The target is a flavodoxin-like domain-containing protein from the Asgard group of archaea, and the sequence shown may be just one domain of it. Its site spans several helices, along with neighbouring strand and loop residues, and the binder is a 66-residue minibinder.

Target sequence: MIRCKTKTLVLYYSLSGRTKIVAEAIYAVVEKETEAELSELKDFTGDQLDNYDLVFVGAPCHDSDIAKPIKLLLEKIPENPQFKLACFVTHSCSPPEKGDYFASLFEQWVGKCSKTMEEVTTSKNINYVGYFRCMGAPSPAIENFIHTSIITDEKVFKEYVEDARKHPDELDIKNAQEFALKIIKESLS

Starting binder: QNFADLTPKEMKKLFSDFSKYFDKNIDEDDTVDDLEKYLEKFLKKRVGDDSEKFESYKQLLEAMFF

The predicted pose of the binder on its target:
Amino acid sequence: MIRCKTKTLVLYYSLSGRTKIVAEAIYAVVEKETEAELSELKDFTGDQLDNYDLVFVGAPCHDSDIAKPIKLLLEKIPENPQFKLACFVTHSCSPPEKGDYFASLFEQWVGKCSKTMEEVTTSKNINYVGYFRCMGAPSPAIENFIHTSIITDEKVFKEYVEDARKHPDELDIKNAQEFALKIIKESLS
Amino acid sequence: QNFADLTPKEMKKLFSDFSKYFDKNIDEDDTVDDLEKYLEKFLKKRVGDDSEKFESYKQLLEAMFF
């Protein structure tokens, strides 16, 4: 049988549901263009990923690194896999464009997630084709941590949390879908 | 106020200690469902029978790493 379409997996881990929202948005795009599956991490190991041509892997990004369950999956990928890999993460930092204070927090709390992807893909010779990030509403535990330990000014925290609770928003969804389309176009050509 | 008994420095150390414990103790055969056991094992050693701290620290560490 001659295969006519790219076989794509959208794989995610999402305890709070914010990364799941982004995964579903990506899946809605990729399922129109490819033979696509959407799955939670619990159903996969790293060596099962070679069943696909293109894999989108999604995780929350807290404590400046990818969530442990996804990091473990990535470390189990055998060297020289056949699939192309794209990553998407959700985090709770304000955009770094808001000023030096927020840019510093972003570097401290989100910056390693992209570096982890670069390190793993380089060490395993994976064809790494993209990285997407957007804000997601913090869980109550993370909200409290930010309030007590990071953004202690009450006015600044209130403005932060009122915005953060809206994410992923419609613009985030649009941007995730544009990312997915870009990856598909570049991977199919 | 679930985390009011920790200073920011103590919270950062808690994160570092758990991350190191997790990375040193995971087994290649662990499934996703097995990973939460490391959180509970770490916390039992850290706070013992103090159930209020156990639940408080569990919520924080789950949110940060899972």

All structures and outcomes here are predicted by a model, and none has been measured in an experiment. Each mutant is compared with the parent sequence, the best design up to that point, which stays in place unless a replacement is stated.

What happens on changing methionine 64 to tyrosine, in the binder's third helix?

Prediction: Predicted affinity decreases. Methionine rests against the target's His62, Asp63, Trp109 and Ile142. Tyrosine gives up His62 but reaches Phe145 and hydrogen-bonds to Asp63. Elsewhere, binder Pro8 and Ser19 lose contacts, which may offset those gains.

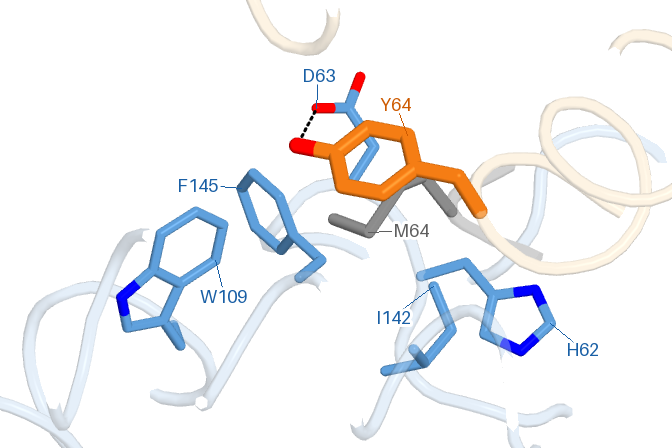
Methionine 64 to tyrosine, with the old side chain gray, the new one orange, and target His62, Asp63, Trp109, Ile142 and Phe145 blue. The close-ups each come from a single predicted structure, whose polar contacts are dashed; the text counts only contacts that most of the models share.

What about its neighbour, alanine 63 to serine?

Prediction: Predicted affinity holds steady. Both small side chains touch target Ile142, and serine's added hydrogen bond to Ser139 brings no evident benefit.

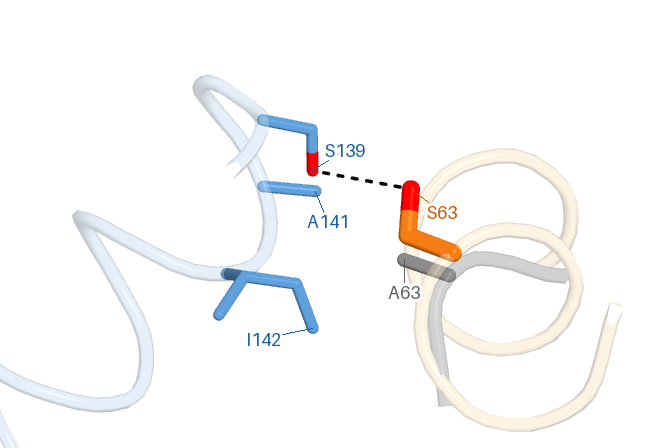
Alanine 63 to serine, beside target Ser139, Ala141 and Ile142.

How does phenylalanine 66 to aspartate affect the binder's last residue?

Prediction: Predicted affinity falls sharply. Phenylalanine lies against target Tyr13 and Pro69, whereas the mutant cannot be placed reliably on the target. A charged carboxylate probably suits this nonpolar patch poorly.

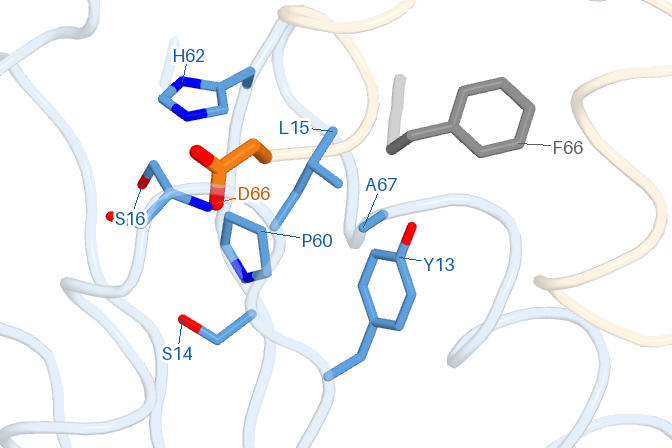
Phenylalanine 66 to aspartate, overlaid on the parent's pose, near target Tyr13, Leu15 and His62.

What follows from phenylalanine 3 to leucine, in the opening loop?

Prediction: Predicted affinity is essentially unchanged. The ring contacts target Ala141 and Asn144, while leucine only grazes Asn144, suggesting that the ring contributes little here.

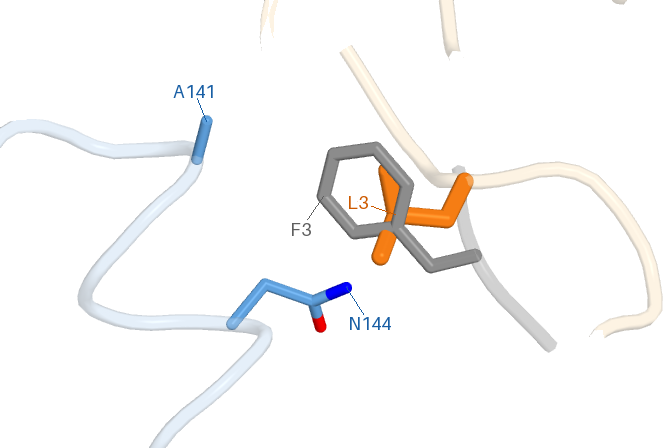
Phenylalanine 3 to leucine, with target Ala141 and Asn144.

Does phenylalanine 22 to tyrosine matter in the first helix?

Prediction: The mutant is predicted to bind about as tightly. Either ring leans on target Lys68, and the added hydroxyl finds no target partner.

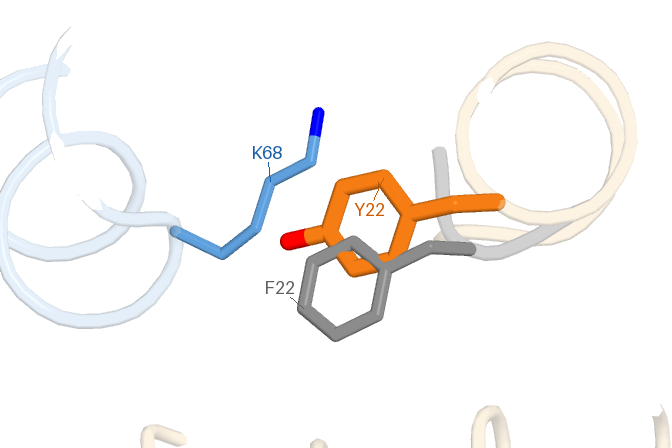
Phenylalanine 22 to tyrosine, next to target Lys68.

And glutamine 1 to valine, at the start of the chain?

Prediction: Predicted affinity stays level. Glutamine merely brushes target Asn144. Valine hydrogen-bonds to it through the backbone, but binder Phe3 loses its own contact there, perhaps an even trade.

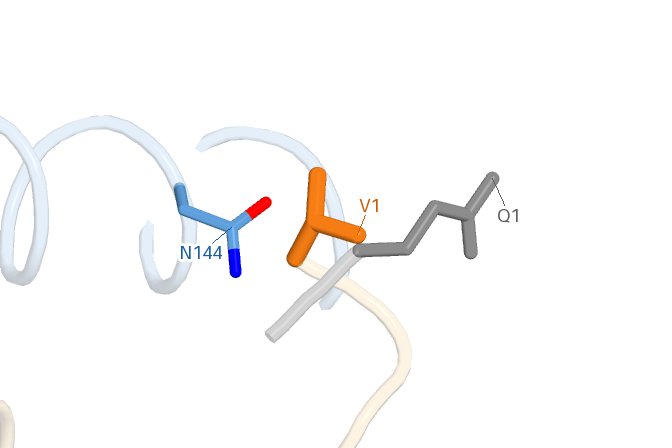
Glutamine 1 to valine, near target Asn144.

What is the combined effect of phenylalanine 22 to leucine, glutamate 62 to alanine and methionine 64 to isoleucine?

Prediction: This mutant is predicted to bind more weakly. Leu22 lets go of target Lys68, and position 62 hardly meets Leu15 in either form. The shorter, branched Ile64 retains Asp63 and Ile142 but loses His62 and Trp109. No single mutation can be blamed.

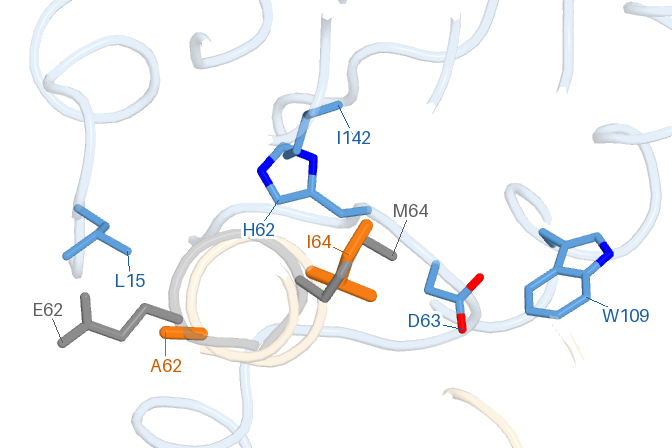
Methionine 64 to isoleucine and glutamate 62 to alanine, with target Leu15, His62, Asp63, Trp109 and Ile142.

What does phenylalanine 15 to leucine do in the first helix?

Prediction: Predicted affinity barely moves. Leucine keeps target Phe145 and loses Asp63, while binder contacts elsewhere are both gained and lost.

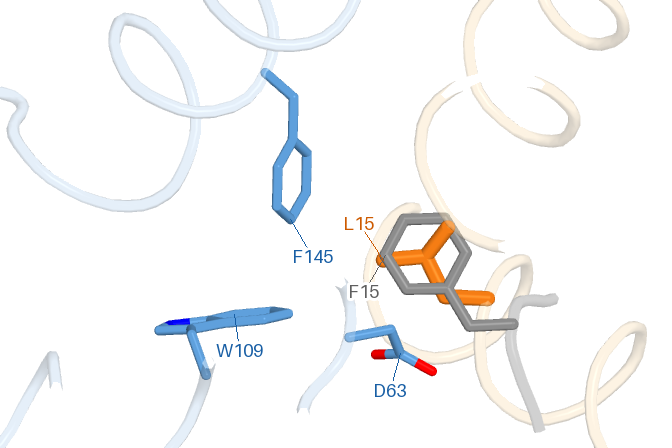
Phenylalanine 15 to leucine, with target Asp63, Trp109 and Phe145.

How does valine 32 to glutamine fare in the second helix?

Prediction: There is a large decrease in predicted affinity. Valine sits against target Leu41, whereas glutamine meets Tyr13 instead, and binder Ser19 loses its hydrogen bond to Lys68. A longer, polar side chain is probably a poor match for this hydrophobic spot.

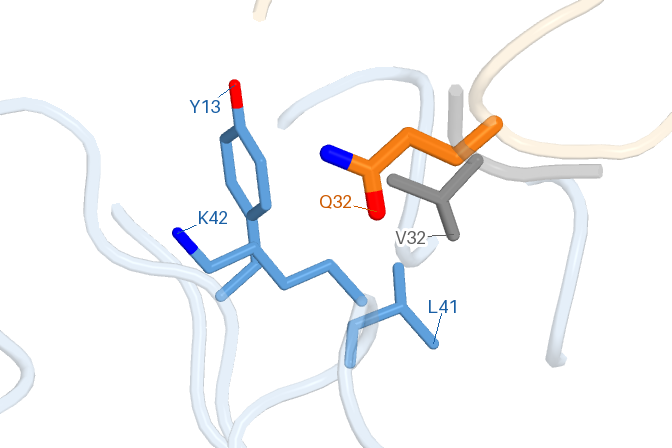
Valine 32 to glutamine, with target Tyr13, Leu41 and Lys42.

What comes of methionine 11 to tyrosine, in the first helix?

Prediction: Predicted affinity rises, and this mutant becomes the parent sequence. Tyrosine preserves methionine's contact with target Phe145 and adds a hydrogen bond to Asn144, so an aromatic ring with a polar tip seems to serve both neighbours. Binder Phe3 also reaches Pro140, and Leu60 reaches Ala141.

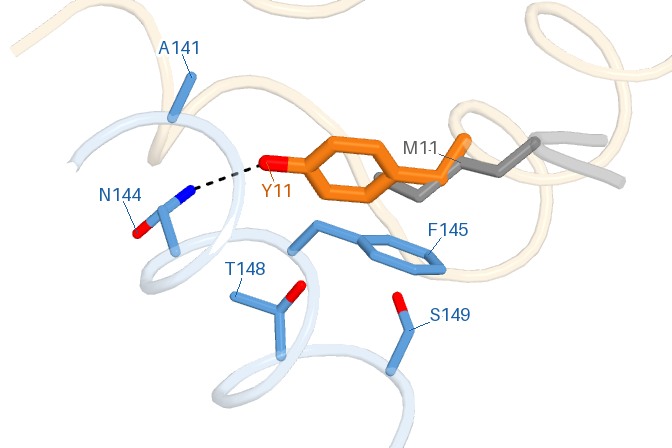
Methionine 11 to tyrosine, with target Ala141, Asn144, Phe145, Thr148 and Ser149.

What if the same position goes from tyrosine 11 to aspartate?

Prediction: Predicted affinity falls. Aspartate still touches target Phe145 and hydrogen-bonds to Ser149 instead of Asn144. A small, charged group likely covers the phenyl ring less well.

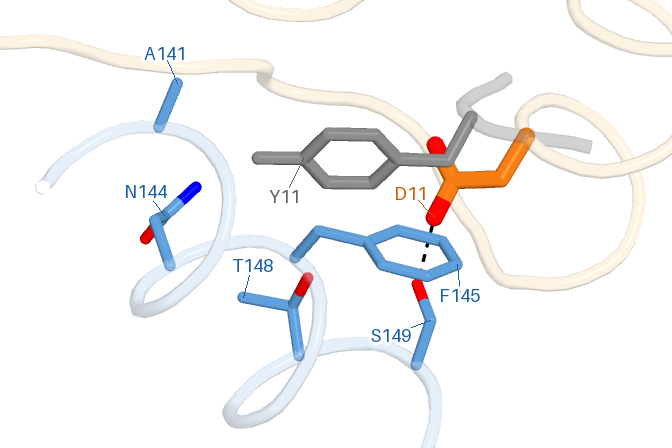
Tyrosine 11 to aspartate, with target Asn144, Phe145 and Ser149.

How does the opening loop respond to phenylalanine 3 to tryptophan?

Prediction: The mutant is predicted to bind more tightly and takes over as the parent sequence. In the preceding parent, phenylalanine covers target Pro140 and Ala141. The broader indole extends to Asn144 as well, which plausibly accounts for the gain.

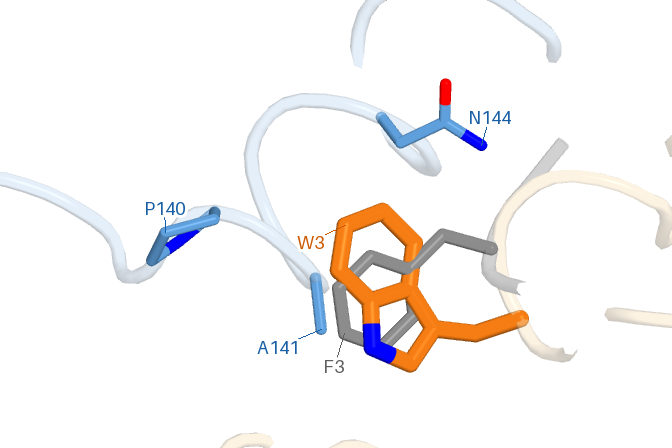
Phenylalanine 3 to tryptophan, with target Pro140, Ala141 and Asn144.

With Tyr11 and Trp3 in the binder, what does phenylalanine 15 to leucine do?

Prediction: Predicted affinity decreases steeply. Both residues touch target Phe145, so the contacts do not explain the drop. The same mutation was neutral in the starting binder, so its effect appears to depend on the surrounding sequence.

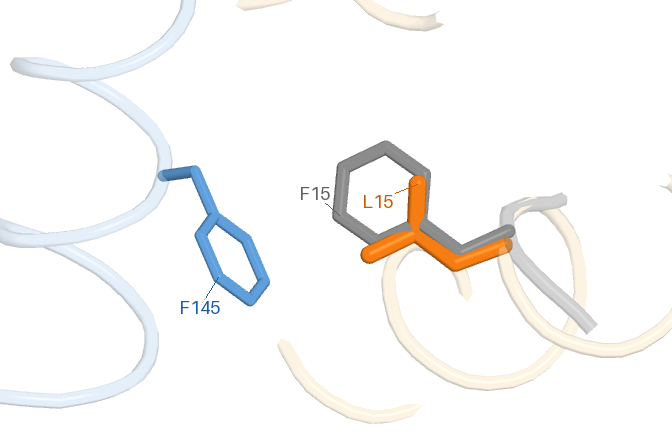
Phenylalanine 15 to leucine, beside target Phe145.

What results from tryptophan 3 to leucine?

Prediction: Little changes in predicted affinity. Leucine keeps target Pro140 and Ala141. It loses Asn144, but binder Ala4 gains a backbone hydrogen bond to that residue, which may compensate.

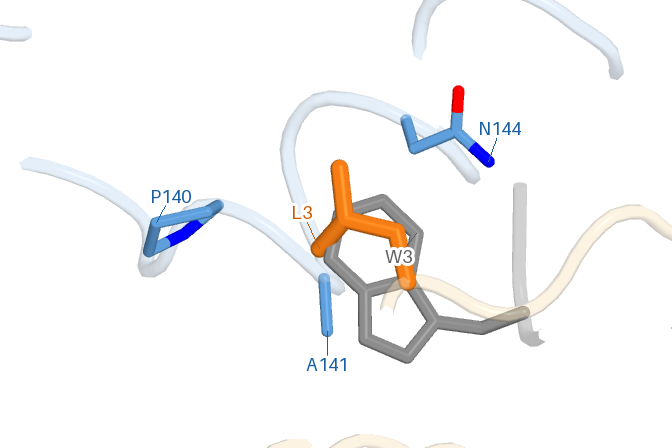
Tryptophan 3 to leucine, with target Pro140, Ala141 and Asn144.

And from tryptophan 3 to methionine?

Prediction: Predicted affinity decreases. Methionine makes no lasting contact with the target, leaving Pro140, Ala141 and Asn144. Its flexible chain may settle on this surface less readily than tryptophan or leucine.

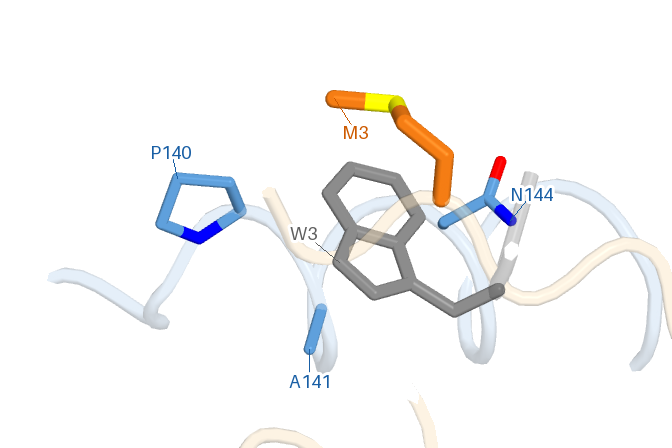
Tryptophan 3 to methionine, with target Pro140, Ala141 and Asn144.

One residue along, what does alanine 4 to leucine do?

Prediction: Weaker binding is predicted. Both residues only skim target Asn144, so the extra bulk finds nothing more to hold. The contacts offer no clear reason for the loss.

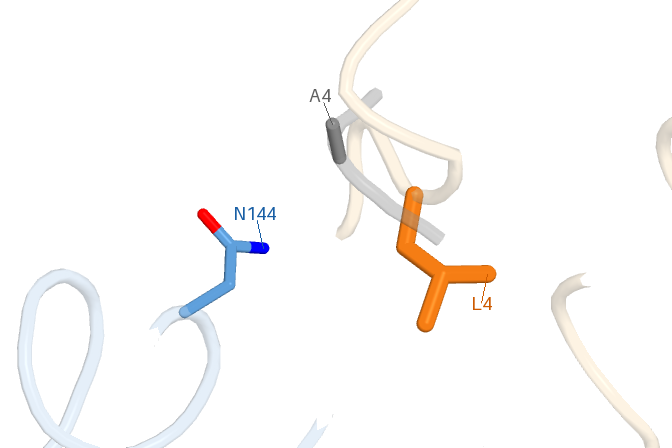
Alanine 4 to leucine, near target Asn144.

What is the effect of glutamate 62 to serine, in the third helix?

Prediction: Predicted affinity falls. Glutamate rests on target Leu15 in this parent, but serine scarcely reaches it, and the binder shifts. Its Tyr11 and Lys12 engage target Asp63, while the Tyr11 bond to Asn144 and the Phe15 contact with Phe145 disappear. The longer side chain may help steady the pose.

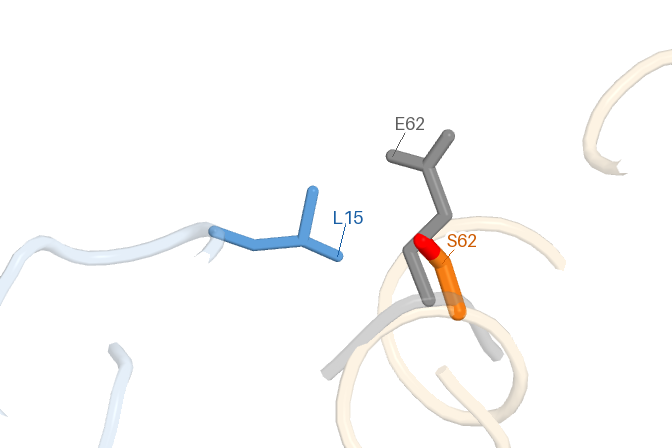
Glutamate 62 to serine, beside target Leu15.

What happens with serine 19 to lysine, methionine 64 to tyrosine and phenylalanine 66 to leucine together?

Prediction: Predicted affinity increases, making this mutant the parent sequence. Where serine hardly touches target Asp63, Lys19 forms a salt bridge. Tyr64 keeps methionine's contacts with Asp63, Trp109, Ile142 and Phe145 and adds a backbone-to-backbone hydrogen bond with Asp63. Leu66 trades ring contact with Tyr13 for backbone hydrogen bonds to Tyr13 and His62. Binder Asp29 also pairs with Lys76, while Asp23 loses its salt bridge to Lys68. The gain belongs to the set, especially as Tyr64 alone lowered predicted affinity in the starting binder.

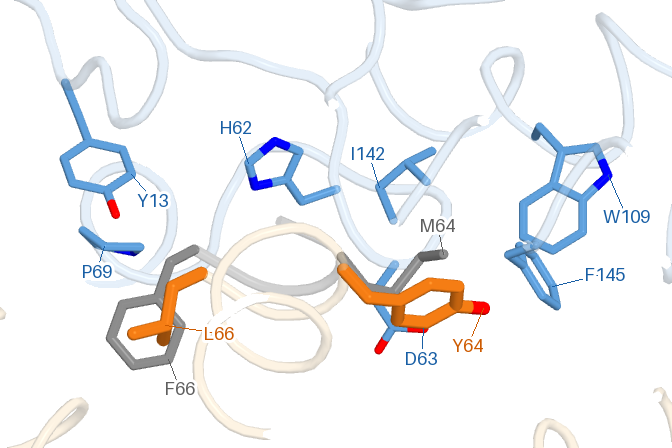
Methionine 64 to tyrosine and phenylalanine 66 to leucine, with target Tyr13, His62, Asp63, Pro69, Trp109, Ile142 and Phe145.

This last mutant is the best design overall, carrying Trp3, Tyr11, Lys19, Tyr64 and Leu66. It is predicted to bind far more tightly than the starting binder, and its interface is modelled with confidence.

Final binder: QNWADLTPKEYKKLFSDFKKYFDKNIDEDDTVDDLEKYLEKFLKKRVGDDSEKFESYKQLLEAYFL

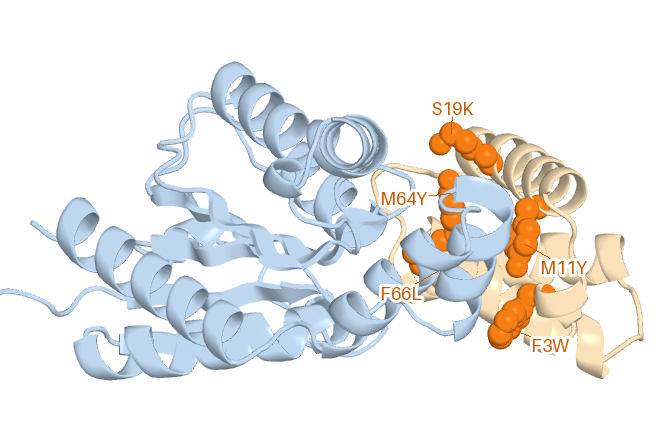
The whole final complex, with the target pale blue, the binder pale orange, and side chains that differ from the start as orange spheres.

The predictions favor broad nonpolar coverage of the target surface from Pro140 to Phe145. That means tryptophan at binder position 3 (leucine does about as well), tyrosine at 11 to touch Phe145 and bond with Asn144, and phenylalanine at 15 once Trp3 and Tyr11 are present. Binder Val32, Ile26 and Leu35 supply hydrophobic side chains across target Tyr13, Lys68, Pro69 and Leu72. Around target Asp63 and Trp109, the favored arrangement is Lys19 with the bulky Tyr64, supported only as a set with Leu66.

The predictions most strongly disfavor aspartate at binder position 66, glutamine at 32 and, in the improved binder, leucine at 15. Aspartate at 11, methionine at 3, leucine at 4 and serine at 62 are also worth avoiding. An extra hydrogen bond does not by itself ensure higher predicted affinity, and the mutations that help on their own add aromatic surface while keeping the position's existing contacts.